Antibody edits against a Rieske domain protein

The target is a Rieske domain-containing protein from Acetobacteraceae. The site consists mostly of loops, with some strand residues, and mixes arginines, exposed backbone and nonpolar side chains.

Target sequence: MAGISDGRENAVRLCDVAAVRERPQRVVTQGRALVVWATQDGRVCVFDDRCPHGNARLSTGYVQYDRLVCPLHMWTFGLRGDVDAPGGRIEAANPMPRPYDAWVDGDDIWASVRPAMEKSAR

Starting antibody Fv: VH: EVQLVQSGAEVKKPGSSVKVSCKASGYTFTDYLISWVRQAPGQGLEWMGVIDPDVGETNYAQKFQGRVTITADESTSTAYMELSSLRSEDTAVYYCARGLDRSANHLGYWGQGTLVTVSS VL: NFMLTQPHSVSESPGKTVTISCTRSSGSISIGYVQWYQQRPGSAPTTVIYEDNKRPSGVPDRFSGSIDSSSNSASLTISGLKTEDEADYYCQSVDIKEASYVFGGGTKLTVL

Backbone model:
């Protein structure tokens, strides 16, 4: 049994492991659009489905070795959200991706995803 | 079942513009990028640019920057490519294309092509 | 900015094997995936190899793709040549620096 730890707050099921092995998956849940992807050796990562360079969807990209490639401008991203922006274009329109806390349980990928705020409380 | 059907052939004068349409069917239009590729008579393939139809974001080959505009209309599932300031060397067959899957690193489904002839 | 150089033409007899090369002029061929397209006269291209060595559904296994890092090139190999294989073949890769897609110049395959 996964621990009854409070660290699993907002756990949601995202998609099948098998689907992510085939290609990055877009999952819309909790008011957020996410990309679920895996390295070629099977390590799973979840980001917001948005390239920081512009508004391209990272889920339309592909995985080469241990990096997710944005197909529009060829920025690449490691598991920790570290970016490689070849061509020297560093200006980002959006925040850099940060990995969600994600894990595999059986054939399913899960992550801790807080619901999107409709309006800020304070 | 994936189909990309393009508008018909056009004859244009130098200095004018052309707008080619690409109507998609058989899939969710906004889920896939659309690229445009041209081929001059007897020549090879040349990538022109790409659009994400969901958000309207584009990337153009440097050669066409400033002359090409790629757009998409979600309501009609149609992408468009407009090329301005036409010259005789712009005579080509223009193709729209989509990947085999949602990944955009390959072009698996192609429109039938649209011949644009630029002549006086 | 780099070029993908292909032989202008190749020819071979039915039943034989042909290899079409695609050499990248600068930067590593391994930086991005290589695709191969077949184009018959009067038709749009079709994909015969994607992501270096994968075949789309419906493409015979006599088509194969490979990467050779030492020569900085990709290759399309067609074994058991058939007359229907007569076509133009294009490789395609990415120019990471320019964020663009680059096609090779094309190879006309003649099956004699």
């Amino acid at each position: 049994m996964a621990g009854i730890s409070d660290g699993r707050e907002n756990a949601v099921r995202l998609c099948d492991v098998a689907a992510v092995r085939e290609r990055p998956q877009r999952v819309v849940t909790q008011g957020r659009a996410l990309v679920v992807w895996a390295t070629q050796d099977g390590r799973v990562c979840v980001f917001d489905d948005r390239c920081p360079h512009g508004n391209a969807r990272l889920s339309t990209g592909y995985v080469q070795y241990d990096r997710l490639v944005c197909p529009l401008h060829m920025w690449t991203f490691g598991l920790r959200g570290d970016v490689d922006a070849p061509g020297g274009r560093i200006e980002a329109a959006n925040p850099m991706p940060r990995p969600y806390d994600a894990w595999v349980d059986g054939d399913d990928i899960w992550a801790s995803v807080r619901p999107a705020m409709e309006k800020s409380a304070r | 079942e994936v189909q990309l059907v393009q508008s018909g052939a056009e004859v244009k004068k130098p200095g004018s513009s052309v707008k080619v349409s690409c109507k998609a069917s058989g899939y969710t239009f906004t889920d896939y990028l659309i690229s445009w590729v041209r081929q001059a008579p007897g020549q090879g393939l040349e990538w022109m640019g790409v659009i994400d139809p969901d958000v309207g974001e584009t990337n153009y080959a440097q050669k066409f920057q400033g002359r090409v505009t790629i757009t998409a209309d979600e309501s009609t599932s149609t992408a468009y490519m407009e090329l301005s300031s036409l010259r005789s060397e712009d005579t080509a067959v223009y193709y729209c294309a989509r990947g085999l899957d949602r990944s955009a690193n390959h072009l698996g489904y192609w429109g039938q092509g649209t011949l644009v002839t630029v002549s006086s | 900015n780099f070029m993908l150089t292909q032989p202008h033409s190749v020819s071979e007899s039915p039943g034989k094997t042909v290899t079409i090369s695609c050499t990248r002029s600068s930067g590593s061929i391994s930086i991005g995936y290589v695709q191969w397209y077949q184009q018959r006269p009067g038709s749009a291209p079709t994909t015969v190899i994607y992501e270096d060595n994968k075949r789309p559904s419906g493409v015979p296994d006599r088509f194969s793709g490979s990467i050779d890092s030492s020569s900085n090139s990709a290759s399309l190999t067609i074994s058991g040549l058939k007359t229907e294989d007569e076509a133009d073949y294009y490789c395609q890769s990415v120019d990471i620096k320019e964020a663009s897609y680059v096609f090779g110049g094309g190879t006309k395959l003649t099956v004699l």

Numbering runs sequentially along each chain, without an antibody numbering scheme. All structures and binding effects here come from computation, not measurement. Each mutant is made from, and compared with, the best design so far, called the template.

Is light-chain I96V+Y101G predicted to improve on the starting template? No, it is a step backward. Both original CDR-L3 side chains rest against target Met74. Shortening one and removing the other probably uncovers that nonpolar residue, but the mutant has no reliable modelled pose to confirm this.

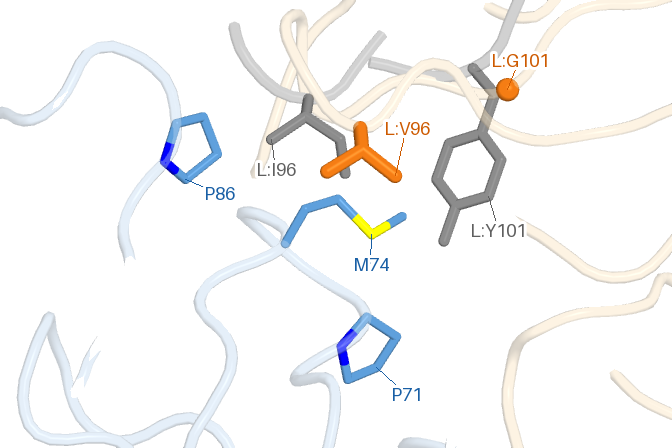
Light-chain I96V+Y101G is shown with old side chains in gray, new in orange, and target Pro71, Met74 and Pro86 in blue. Here and below, any dashes link polar atoms that lie close in one sampled model; the discussion ignores those that don't recur across predictions.

Should I worry about what heavy-chain N105W does to binding? Yes, binding is predicted to worsen. Asn105 in CDR-H3 lies against target Tyr62. Tryptophan may be too bulky there, though the complex is too uncertain to show its contacts.

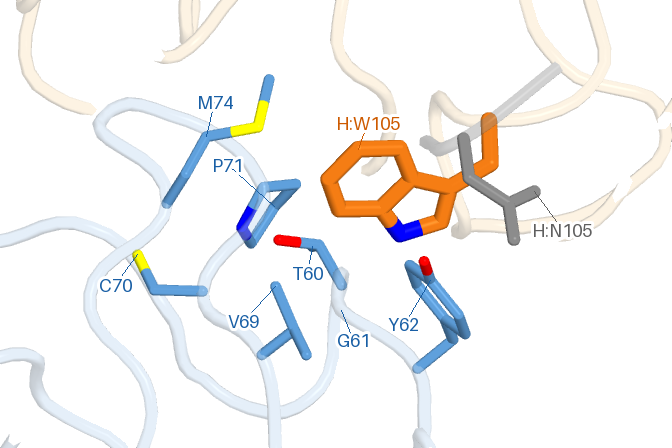
Heavy-chain N105W is shown with target residues including Tyr62, Pro71 and Met74.

Is heavy-chain D52W a gain, a loss or neutral? A predicted loss. Asp52 in CDR-H2 forms a salt bridge with target Arg57, which a large, uncharged ring cannot replace. That is a plausible cause, although the mutant cannot be placed with confidence.

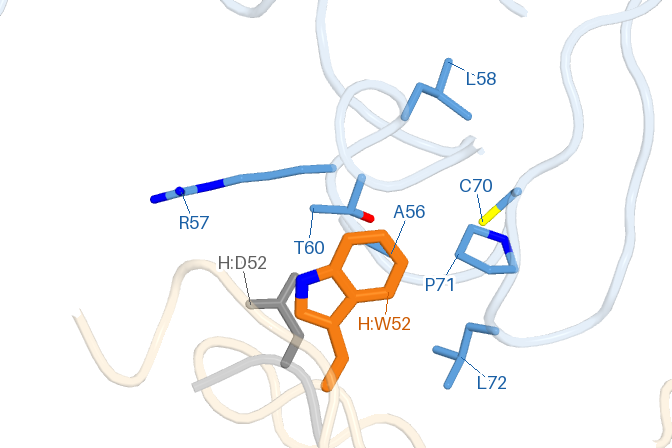
Heavy-chain D52W is shown with target residues including Arg57, Thr60 and Leu72.

Good or bad for binding: heavy-chain R102Y? Bad, by prediction. Arg102 in CDR-H3 touches target Arg23 and lies near target Arg57, so removing its positive charge might seem helpful. No dependable pose emerges for the mutant, and the contacts leave the loss unexplained.

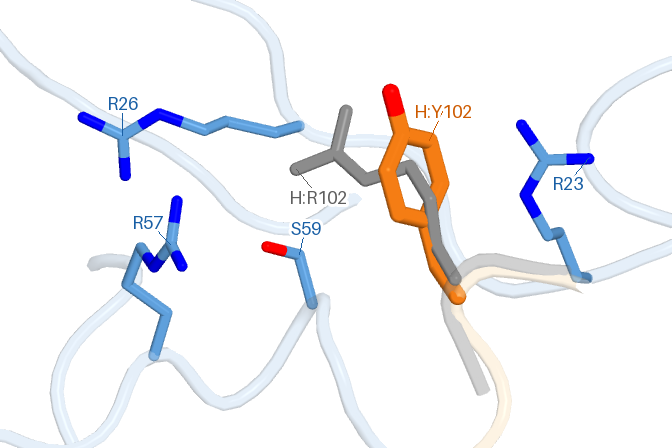
Heavy-chain R102Y is shown with target Arg23, Arg26, Arg57 and Ser59.

Is heavy-chain D52W+N59I predicted to bind more strongly? No, it is expected to bind more weakly. Besides losing the acid that pairs with target Arg57, it gives up CDR-H2 Asn59, which hydrogen-bonds to the backbone of target Leu72 and touches neighbouring His73. Isoleucine's side chain cannot make that bond, but the pose is uncertain and D52W already loses alone.

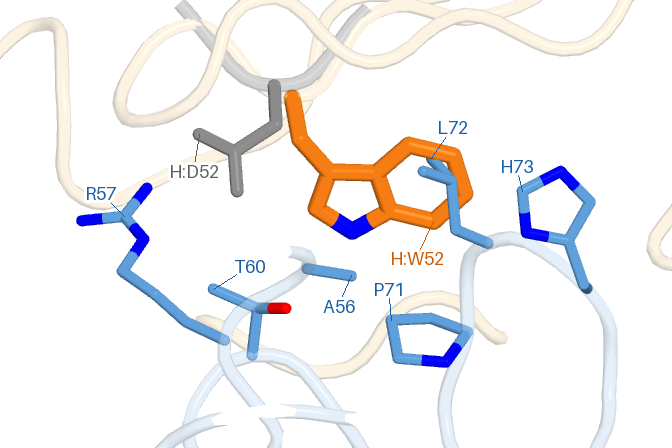
Heavy-chain D52W, laid onto the earlier design's pose, is shown with target residues including Arg57, Leu72 and His73.

Would heavy-chain T30V + light-chain I31L improve on the template? Yes, it is a predicted improvement. In CDR-H1, position 30 hydrogen-bonds to target Arg57 through its own backbone, so valine keeps the bond. In CDR-L1, Ile31 grazes target Gln64, while leucine also brushes target Tyr65. These small differences neither explain the gain nor single out an edit. Both edits enter the template.

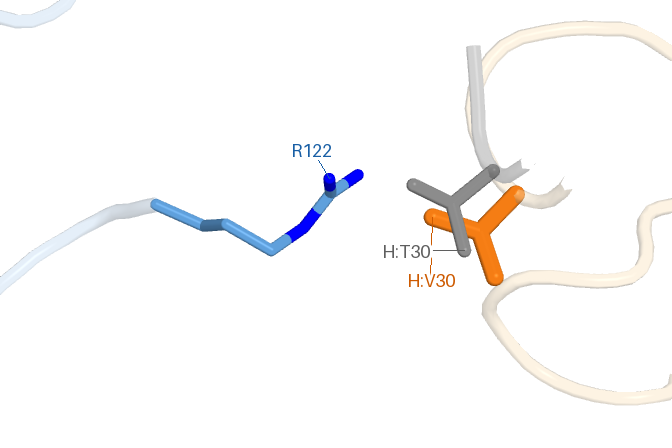
Heavy-chain T30V is shown with target Arg122.

Is heavy-chain D31H any cause for concern? No, predicted binding stays about the same. Asp31 in CDR-H1 forms a salt bridge with target Arg57, whereas histidine only skims target Arg57 and Thr60. Heavy-chain Leu33 and Glu57 also lose contacts. This salt bridge therefore seems dispensable, but the template keeps Asp31.

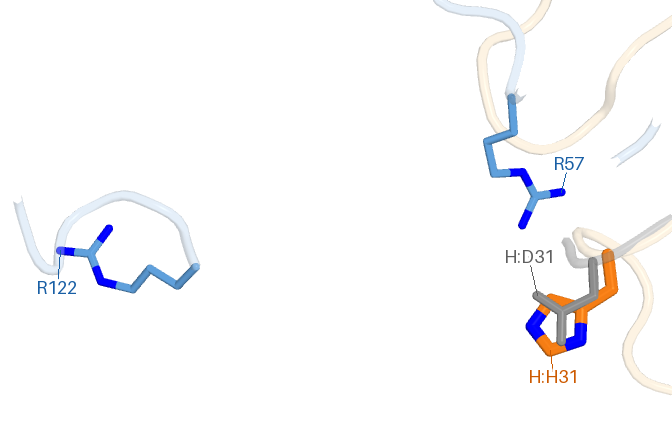
Heavy-chain D31H is shown with target Arg57 and Arg122.

Gain, loss or neutral: heavy-chain D31S+E57D? A computed loss. Serine gives up the salt bridge to target Arg57. Glu57 in CDR-H2 rests on target Gly54 and hydrogen-bonds to the backbone of target Asn55 and Ala56; the shorter aspartate keeps only the Asn55 bond and touches target Leu72. Since position 31 tolerates histidine, shorter reach at 57 is the likelier cause, though neither edit is tested alone.

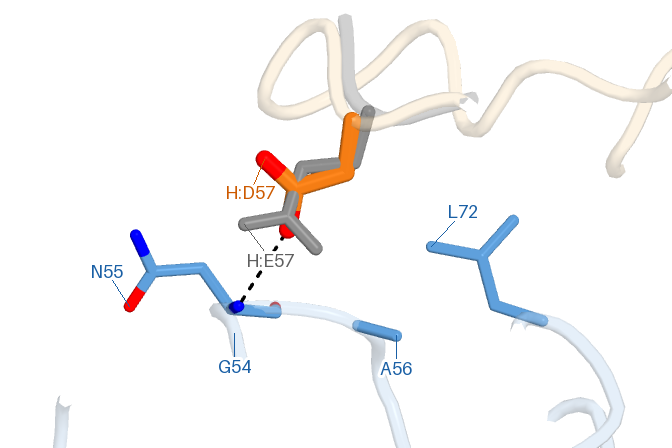
Heavy-chain E57D is shown with target Gly54, Asn55, Ala56 and Leu72.

Is heavy-chain E57A good or bad for binding? It is predicted to be bad. Alanine loses glutamate's hydrogen bonds and scarcely reaches target Gly54 and Leu72. Heavy-chain Leu33 also slips off target Thr60 and Leu72, and heavy-chain Asp101 off target Arg23. With the previous mutant, this suggests that the target loop suits a long polar side chain.

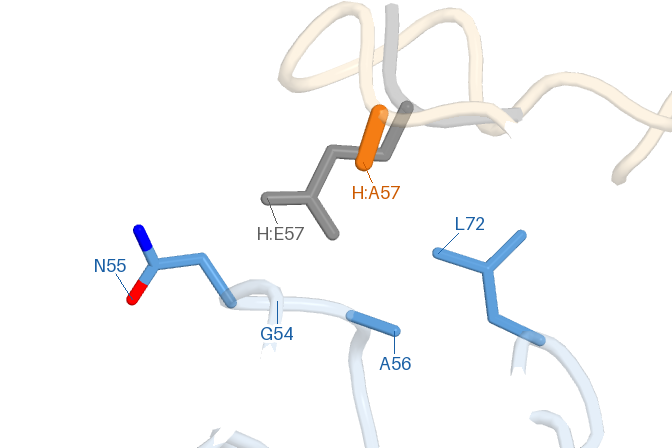
Heavy-chain E57A is shown with target Gly54, Asn55, Ala56 and Leu72.

Is heavy-chain N105M + light-chain G32S expected to bind more strongly? No, its modelled binding is weaker. Methionine meets target Tyr62 as asparagine does, and serine, like glycine, hardly touches target Gln64. The cost may lie nearby: heavy-chain Ser103 and light-chain Tyr33 lose their hydrogen bonds to the backbone of target Gly61 and Val63, respectively.

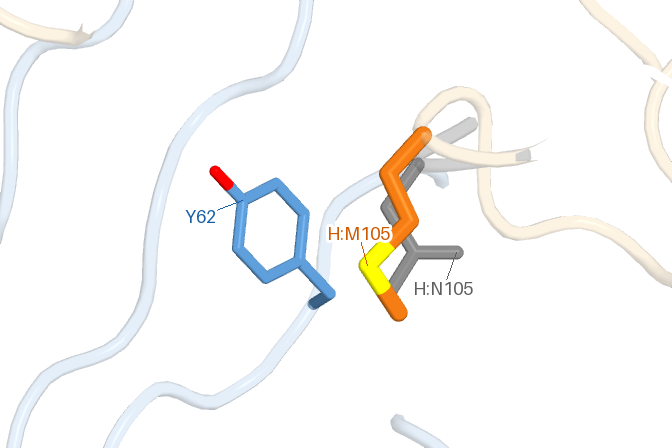
Heavy-chain N105M is shown with target Tyr62.

Is heavy-chain A104G predicted to improve on the template? Yes, it is an improvement, and it is carried forward. Glycine gives up alanine's contact with target Pro71 but keeps the backbone-to-backbone hydrogen bond with target Thr60. Heavy-chain Asp52 gains a bond to the backbone of target Arg57, and heavy-chain Glu57 trades its bond to target Ala56 for packing against target Leu72 and His73. Removing a methyl group from CDR-H3 may let the antibody settle more comfortably.

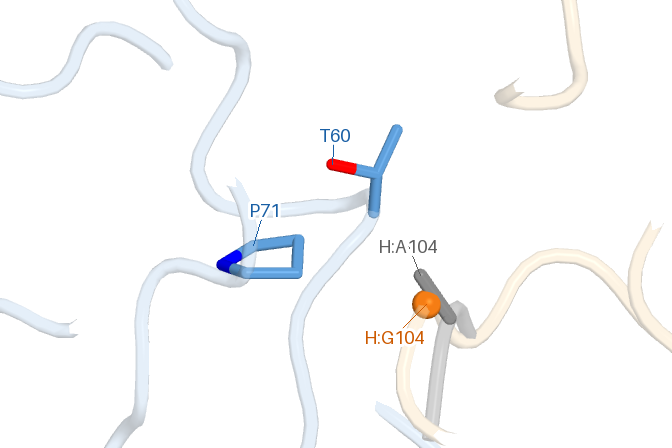
Heavy-chain A104G is shown with target Thr60 and Pro71.

Should I worry about heavy-chain D54E+D101T? No, it is predicted to enhance binding, and both edits join the template. Asp54 in CDR-H2 and Asp101 in CDR-H3 form salt bridges with target Arg57 and Arg23, respectively. Glutamate and threonine lean on the same arginines without those bridges, and light-chain Tyr33 loses contact with target Gln64. The contacts do not account for the gain.

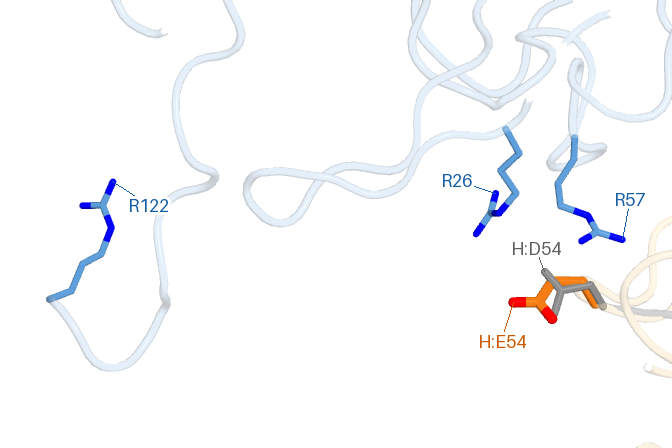
Heavy-chain D54E is shown with target Arg26, Arg57 and Arg122.

Does heavy-chain S103M+G104A count as a gain, a loss or neutral? A large predicted loss. Methionine swaps serine's hydrogen bond to the backbone of target Gly61 for packing against target Arg23 and Tyr62. The restored alanine touches target Pro71 but lacks the backbone bond to target Thr60, and heavy-chain Asp52 loses its hold on target Arg57. Alanine makes the Thr60 bond in earlier templates, so methionine's bulk may be displacing the loop.

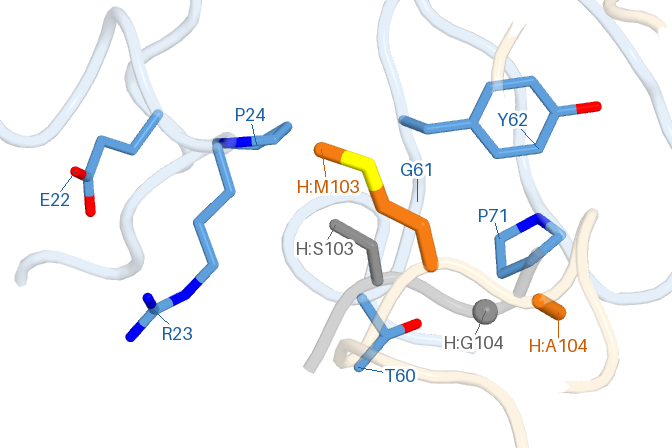
Heavy-chain S103M+G104A is shown with target residues including Arg23, Thr60, Gly61, Tyr62 and Pro71.

Is heavy-chain E54Q+S103W predicted to bind more strongly? No, it is expected to bind far more weakly. Glutamine loses glutamate's contact with target Arg57, while tryptophan forfeits the bond to target Gly61 and lies against target Arg23 and Thr60. Heavy-chain Asn105 gains hydrogen bonds, but heavy-chain Leu33 loses packing and Asp52 its bond to the target backbone. Bulk at 103 is again a suspect, though never isolated.

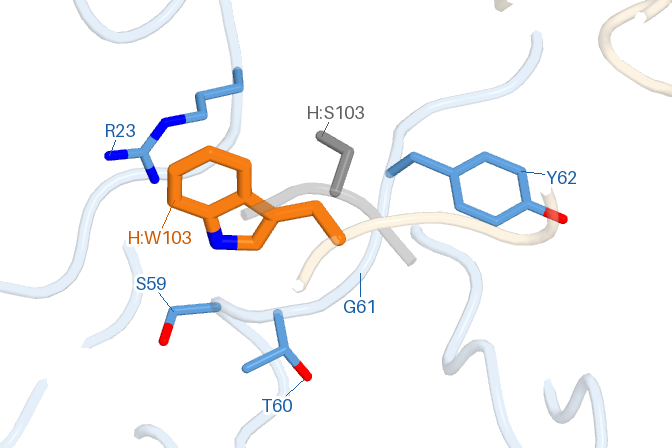
Heavy-chain S103W is shown with target residues including Arg23, Thr60 and Gly61.

Would heavy-chain D52Y + light-chain Y33T improve on the template? No, it is a predicted step backward. The new tyrosine presses against target Ala56, Arg57 and Leu72, without aspartate's salt bridge and hydrogen bond. In CDR-L1, Tyr33 rests on target Tyr62 and bonds to the backbone of target Val63, whereas threonine merely grazes target Gln64. Heavy-chain Asp31 and Glu54 pick up salt bridges to target Arg57, apparently without making up the difference.

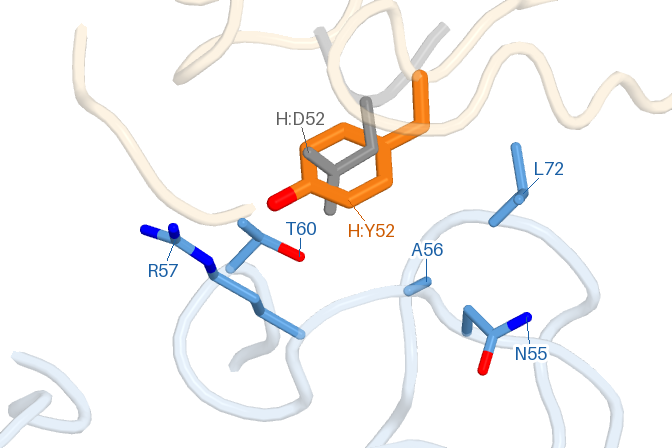
Heavy-chain D52Y is shown with target residues including Ala56, Arg57 and Leu72.

The best design overall carries heavy-chain T30V+D54E+D101T+A104G and light-chain I31L. It is predicted to bind far better than the start, with a confidently modelled interface.

Final sequence: VH: EVQLVQSGAEVKKPGSSVKVSCKASGYTFVDYLISWVRQAPGQGLEWMGVIDPEVGETNYAQKFQGRVTITADESTSTAYMELSSLRSEDTAVYYCARGLTRSGNHLGYWGQGTLVTVSS VL: NFMLTQPHSVSESPGKTVTISCTRSSGSISLGYVQWYQQRPGSAPTTVIYEDNKRPSGVPDRFSGSIDSSSNSASLTISGLKTEDEADYYCQSVDIKEASYVFGGGTKLTVL

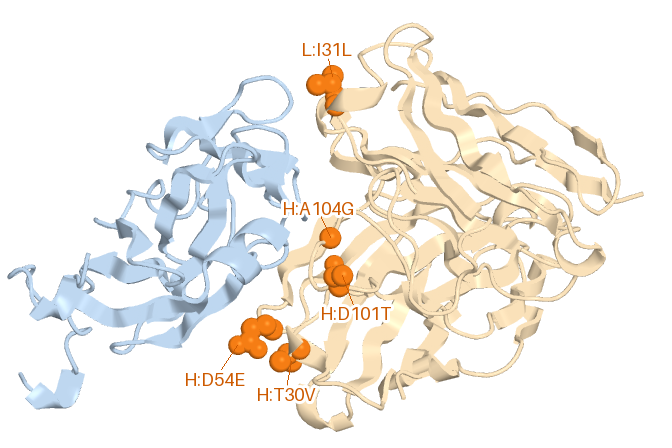
The final complex shows the target in pale blue, the antibody in pale orange and side chains that differ from the start as orange spheres.

What does this target want from a binder? The predictions favor hydrogen bonds to its backbone, surrounded by close packing. On the heavy chain, that means aspartate at 52 for target Arg57, the reach of glutamate at 57, and a compact Ser103 and Gly104 along target Gly61 and Thr60. Heavy-chain Arg102 and Asn105 outperform the replacements tried, while heavy-chain Leu33 and Asn59 cover target Pro71 to His73. On the light chain, where the evidence comes only from combined edits, they favor an aromatic Tyr33 against target Tyr62 and substantial nonpolar side chains around target Met74.

The predictions argue against bulky residues at heavy-chain 52, 105 and probably 103, and against shortening heavy-chain 57. They do not call for a salt bridge at every opportunity: those from heavy-chain 31, 54 and 101 appear expendable, whereas every mutant that replaces heavy-chain Asp52 fares worse.